# Reading an antibody interface on CLIP-associating protein 1-like

A phenylalanine stands beside a lysine on one helix of the site, an aromatic ring next to a positive charge, with further helices and short loops around them. The target is CLIP-associating protein 1-like from the bird group Neognathae, and the sequence may cover just one domain.

Target sequence: MEPAGMDYFCDQVQQKDVGRRMQVGQELLEYLSDPARSSDLEQDQQRLDKVIDELTGWVNSSNFKVALLGLDVLGAFVDRLSGRFKPYIGTVLLPLIDRMGDAKDQVREQAQNLILKLMDEAAPPM

The binder is an antibody Fv with a heavy chain (HC) and a light chain (LC), each numbered sequentially.

Starting design: VH: EVQLVESGGGLVQPGGSLRLSCVASGLTFSGYAVSWVRQAPGKGLEWVSAISDDGSNTYYSDSVKGRFTISRDSSMNTLYLQMDSLRVEDTAVYFCARDLLPPEGSGPYFDFDLGYWGQGTLVTVSS VL: QSVVTQPPSVSAAPGQKVTISCSGGSFFGAFILISWYQQLPGTAPKLLIYDNDERPSGIPDRFSGSKSGTSATLDITGLQTGDEADYYCGTVDPSKGSGVFGGGTKLTVL

All structures and binding outcomes here come from computation, not experiment. Each mutant is built on the best design so far, called the reference, and compared with it.

## 1. LC N52T

If LC N52T were made in CDR-L2, would binding suffer?

No, binding is predicted to improve. The starting design cannot be placed reliably on the target, so N52 has no contacts to compare. In the mutant, T52 rests against target Q106. Threonine keeps a polar group while adding a methyl that may suit the glutamine's flank, although this contact hardly explains the whole Fv finding a position. The mutant becomes the reference.

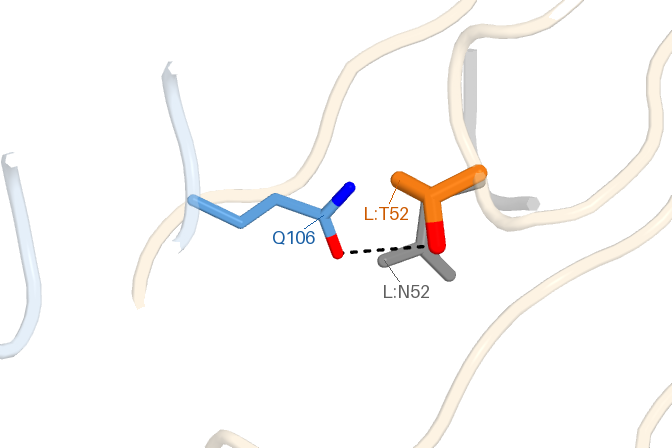
LC N52T is shown near target Q106, with the old side chain gray, the new one orange and target residues blue. Here and below, any dashes link polar atoms that lie close in one sampled model; the discussion ignores those that don't recur across predictions.

## 2. LC P94N

How does LC P94N, in CDR-L3, change affinity for the target?

It probably leaves affinity about the same. P94 lies against target Q26, and so does N94. The contact apparently does not need proline's rigid ring, and the amide finds no new hydrogen bond to the target. The reference keeps P94.

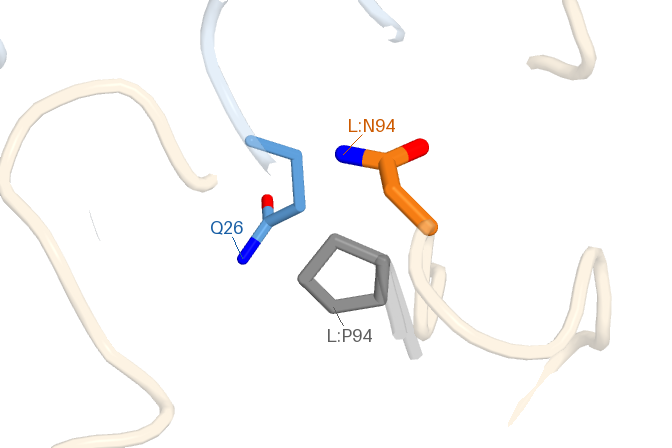
LC P94N is shown with target Q26.

## 3. LC F31L

Where should LC F31L, in CDR-L1, rank against the reference?

Far below it in predicted binding. F31 sits against target L29, L68 and L69, a hydrophobic patch on the helices. With leucine, the model no longer settles on a binding position. Leucine is also nonpolar, so the likely loss is the reach and broad, flat face of the ring. F31 stays.

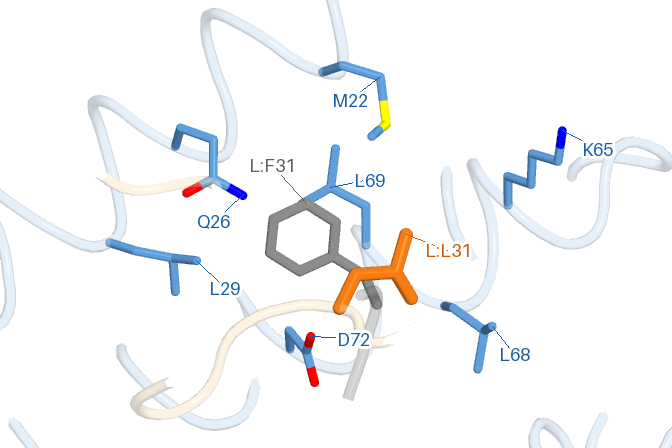
LC F31L is shown with target M22, Q26, L29, K65, L68, L69 and D72.

## 4. HC G105L

Would HC G105L, in CDR-H3, be a gain or a loss for binding?

A predicted loss. G105 only grazes target D17 and G19, and the leucine mutant has no dependable placement. A slight contact need not mean spare room: glycine may let the loop approach closely or bend in a way that larger residues resist. G105 is retained.

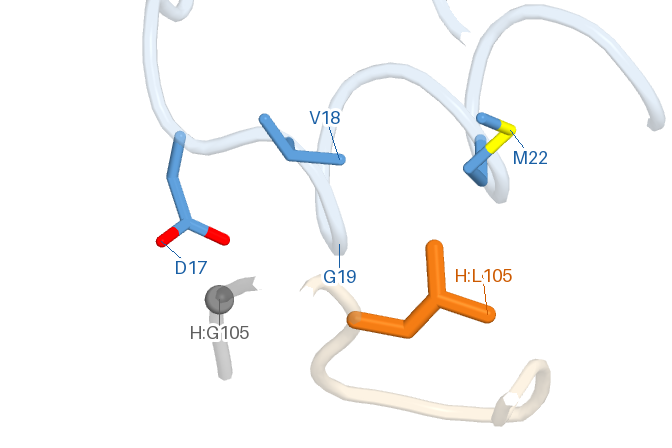
HC G105L is shown with target D17, V18, G19 and M22, with the mutant laid onto the earlier design's pose.

## 5. LC G29L

Is LC G29L, in CDR-L1, a reason to worry about binding?

No, it is predicted to enhance binding greatly. LC G29 makes only a glancing contact with target D72, whereas LC L29 reaches target L29, which happens to share its number. Leucine against leucine probably shields more of the hydrophobic patch that LC F31 already occupies. This mutant is the new reference.

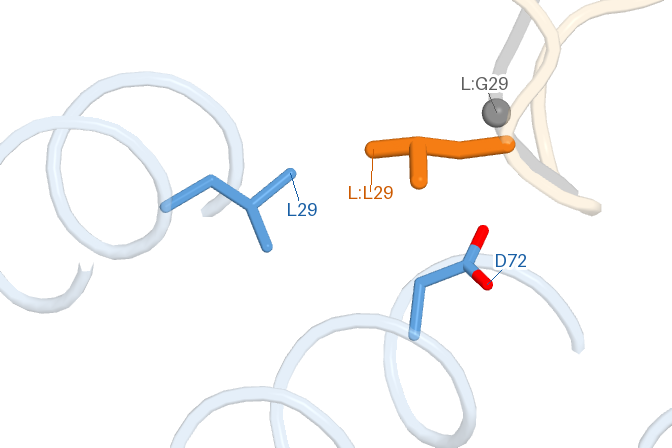
LC G29L is shown with target L29 and D72.

## 6. LC D51E

If LC D51E were made in CDR-L2, would binding weaken?

No, it is expected to hold steady. D51 leans on target F64 and forms a salt bridge with target K65. E51 preserves both interactions and also lies along K65. The negative charge is unchanged, and a flexible lysine can plausibly meet it at either length. D51 remains in the reference.

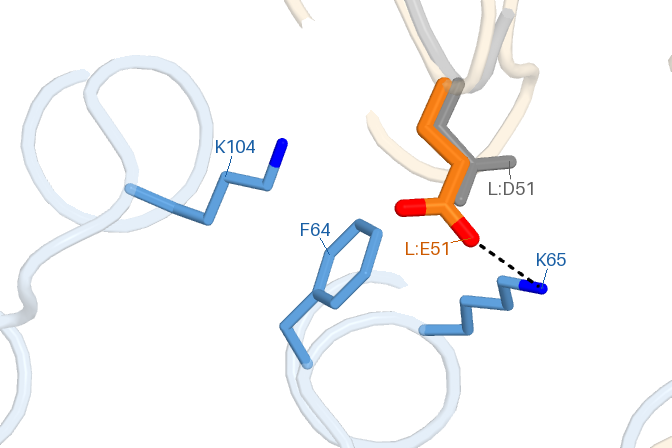
LC D51E is shown with target F64, K65 and K104.

## 7. LC E54W

What does LC E54W, also in CDR-L2, do to affinity?

It probably lowers it. E54 forms a salt bridge with target K104, a loop residue that W54 merely brushes. LC D51 gains a backbone hydrogen bond to K104, but this apparently does not repay the lost charge pair. The substitution is dropped.

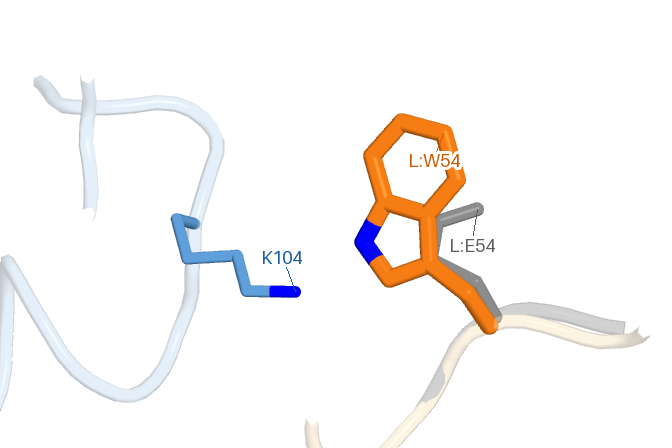
LC E54W is shown with target K104.

## 8. HC G105D

How should HC G105D, in CDR-H3, be ranked against the reference?

Far below it, by prediction. D105 trades glycine's faint contacts with target D17 and G19 for contact with target V18, and its neighbors pay. HC E104 loses both its contact with V18 and its salt bridge to target K65, while HC S106 loses its backbone hydrogen bond to D17.

There are gains elsewhere: LC L29 meets target Q26, LC A30 presses against target D72, and LC D51 makes a backbone hydrogen bond to target Q106. They evidently fall short. Since leucine and aspartate both do worse here, the loop probably depends on glycine's small size or flexibility. G105 stays.

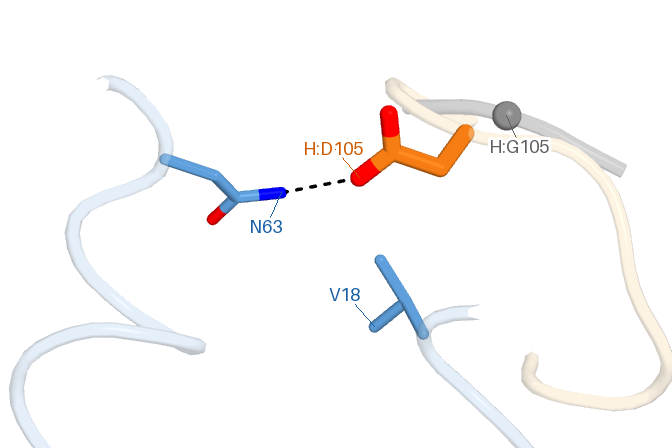
HC G105D is shown with target V18 and N63, with the old binder laid onto the new pose.

## 9. LC A30S

Would binding gain or lose from LC A30S, in CDR-L1?

It is predicted to lose. A30 makes a backbone hydrogen bond to target D72 and nestles against target Q110. S30 keeps both and adds a side-chain hydrogen bond to D72, so the contacts do not explain the decline. One possibility is that taking the hydroxyl out of water costs more than the new bond returns. The reference keeps A30.

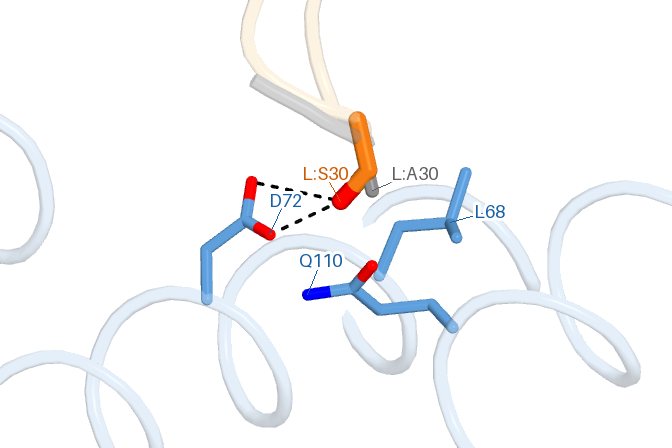
LC A30S is shown with target L68, D72 and Q110.

## 10. LC F31Y

Should we be concerned about what LC F31Y does to binding?

No, the model expects it to help. In the current reference, F31 lies against target L29, L68, L69 and D72, with a backbone hydrogen bond to D72. Y31 retains all of this and extends to target Q26. The ring still covers the leucines, while the hydroxyl may suit the polar rim of the patch. The mutant takes over as the reference.

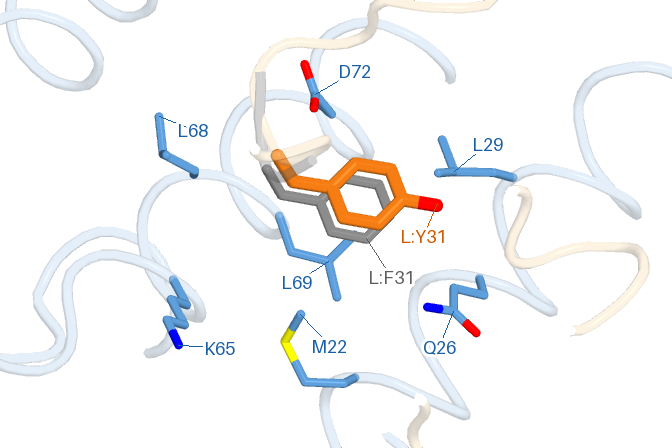
LC F31Y is shown with target M22, Q26, L29, K65, L68, L69 and D72.

## 11. LC A30G

If LC A30G were made, would binding suffer?

Yes, and severely, according to the prediction. G30 keeps the backbone hydrogen bond to target D72 and adds another to target Q106, but gives up alanine's contact with target Q110. Next door, LC L29 comes away from target L29. Taken with the serine mutant, this suggests that a small, nonpolar methyl fits here and helps hold CDR-L1 in shape. A30 is retained.

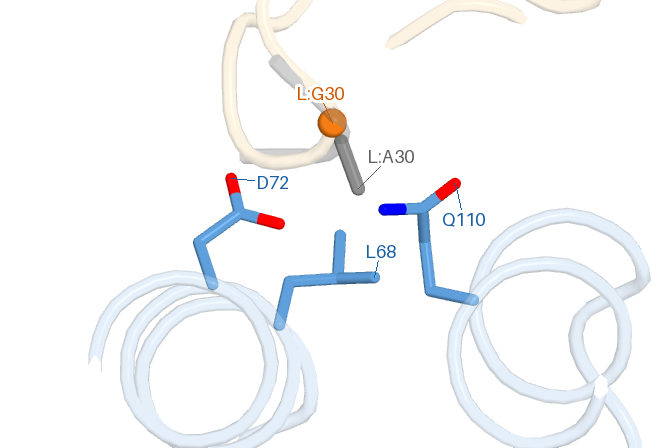
LC A30G is shown with target L68, D72 and Q110.

## 12. LC L29G

How does LC L29G change affinity?

It probably lowers it sharply. Restoring the original glycine removes the contact with target L29 and leaves only a light touch on target D72. The leucine therefore seems to matter just as it did before tyrosine arrived at LC position 31. LC L29 stays.

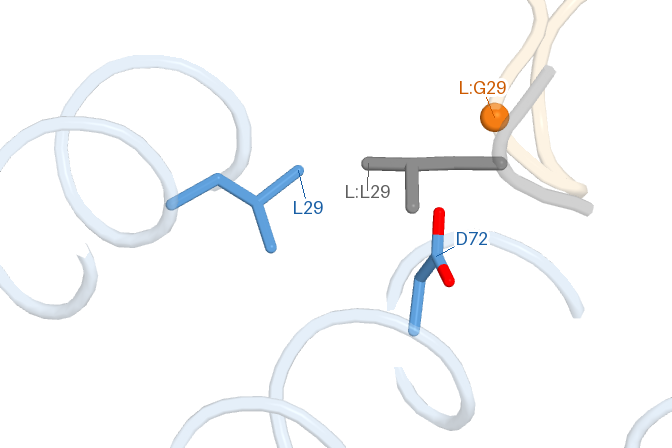
LC L29G is shown with target L29 and D72.

## 13. LC L29H

Where does LC L29H rank against the reference?

Below it in predicted binding. Like leucine, histidine reaches target L29, so the difference probably lies in the quality of the contact. A polar imidazole is a poorer partner for a hydrocarbon side chain, though it costs less than having no side chain at all. The reference is unchanged.

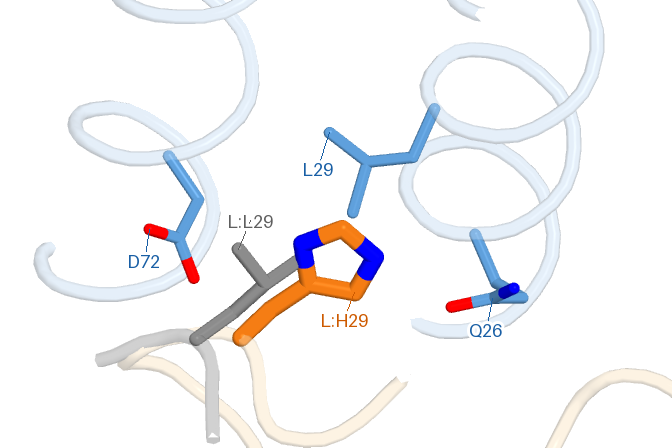
LC L29H is shown with target Q26, L29 and D72.

## 14. LC Y31I

Would LC Y31I be a gain or a loss?

A large loss in predicted binding. Y31 spans target Q26, L29, L68, L69 and D72 and makes a backbone hydrogen bond to D72. With isoleucine, the Fv cannot be positioned with any certainty. Both aliphatic residues tried here fall far short of an aromatic one, which suggests that the patch needs a ring. Y31 is kept.

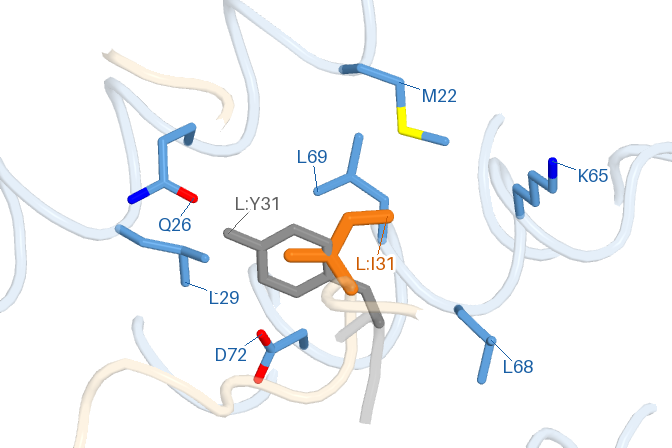
LC Y31I is shown with target M22, Q26, L29, K65, L68, L69 and D72.

## 15. LC V92Y

Is there cause to worry about binding with LC V92Y, in CDR-L3?

No, binding is expected to strengthen. V92 has no consistent contact with the target, and Y92 just reaches target Q26. So faint a contact does not readily account for the gain. The larger side chain might support the neighboring loops, but that is conjecture. This mutant becomes the reference.

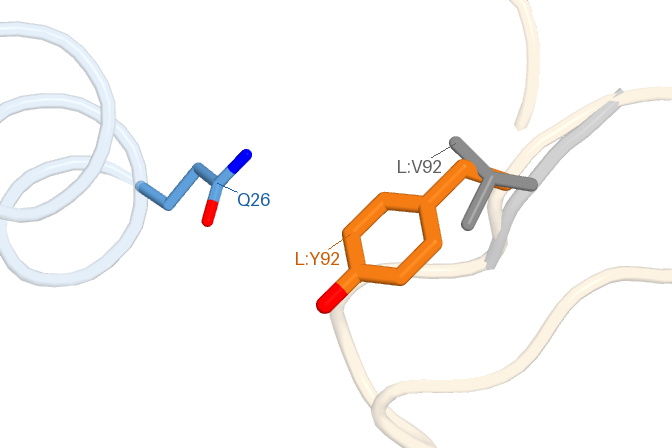
LC V92Y is shown with target Q26.

## 16. HC P108Y

If HC P108Y were made in CDR-H3, would binding be harmed?

No, it is predicted to stay about level. P108 rests on target Q23, while Y108 rests on target G19 instead. One contact replaces another along the same helix, seemingly at equal value. The reference keeps P108.

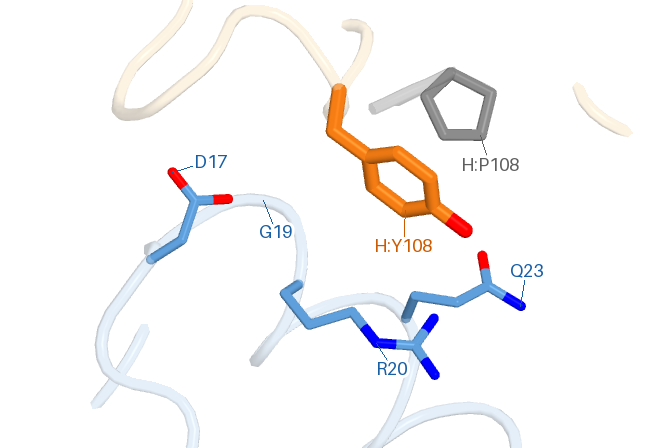
HC P108Y is shown with target D17, G19, R20 and Q23, with the old binder laid onto the new pose.

## What the target wants from a binder

The best design overall carries LC N52T+G29L+F31Y+V92Y. Its predicted binding is far better than that of the start, and its interface is modelled with confidence.

Final design: VH: EVQLVESGGGLVQPGGSLRLSCVASGLTFSGYAVSWVRQAPGKGLEWVSAISDDGSNTYYSDSVKGRFTISRDSSMNTLYLQMDSLRVEDTAVYFCARDLLPPEGSGPYFDFDLGYWGQGTLVTVSS VL: QSVVTQPPSVSAAPGQKVTISCSGGSFFLAYILISWYQQLPGTAPKLLIYDTDERPSGIPDRFSGSKSGTSATLDITGLQTGDEADYYCGTYDPSKGSGVFGGGTKLTVL

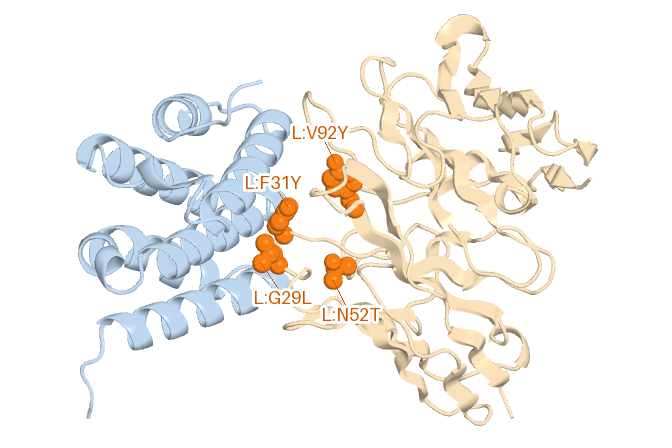
The whole final complex is shown with the target pale blue, the binder pale orange and the side chains that differ from the start as orange spheres.

The predictions favor a CDR-L1 fitted to the hydrophobic patch of target L29, L68 and L69. That means an aromatic residue at LC 31, preferably tyrosine, leucine at LC 29, and alanine at LC 30, with backbone hydrogen bonds from positions 30 and 31 to target D72. Nearby, they favor threonine at LC 52 against target Q106 and tyrosine at LC 92 near target Q26.

Acidic side chains meet the target's lysines. LC D51, HC E104 and HC D111 pair with K65, and LC D53 and E54 pair with K104. Either acid serves at LC 51. In CDR-H3, glycine is preferred at HC 105, probably because it lets HC E104 and S106 settle against target D17, V18 and G19. Other modelled contacts, untested by substitution, include HC Y109 with target M22, LC L33 with target F64 and K65, and framework LC S68 with target E109. LC 94 and HC 108 each tolerate the replacement tried.

The predictions argue against aliphatic residues at LC 31, glycine or histidine at LC 29, glycine or serine at LC 30, added side chains at HC 105, and trading the charge at LC 54 for bulk.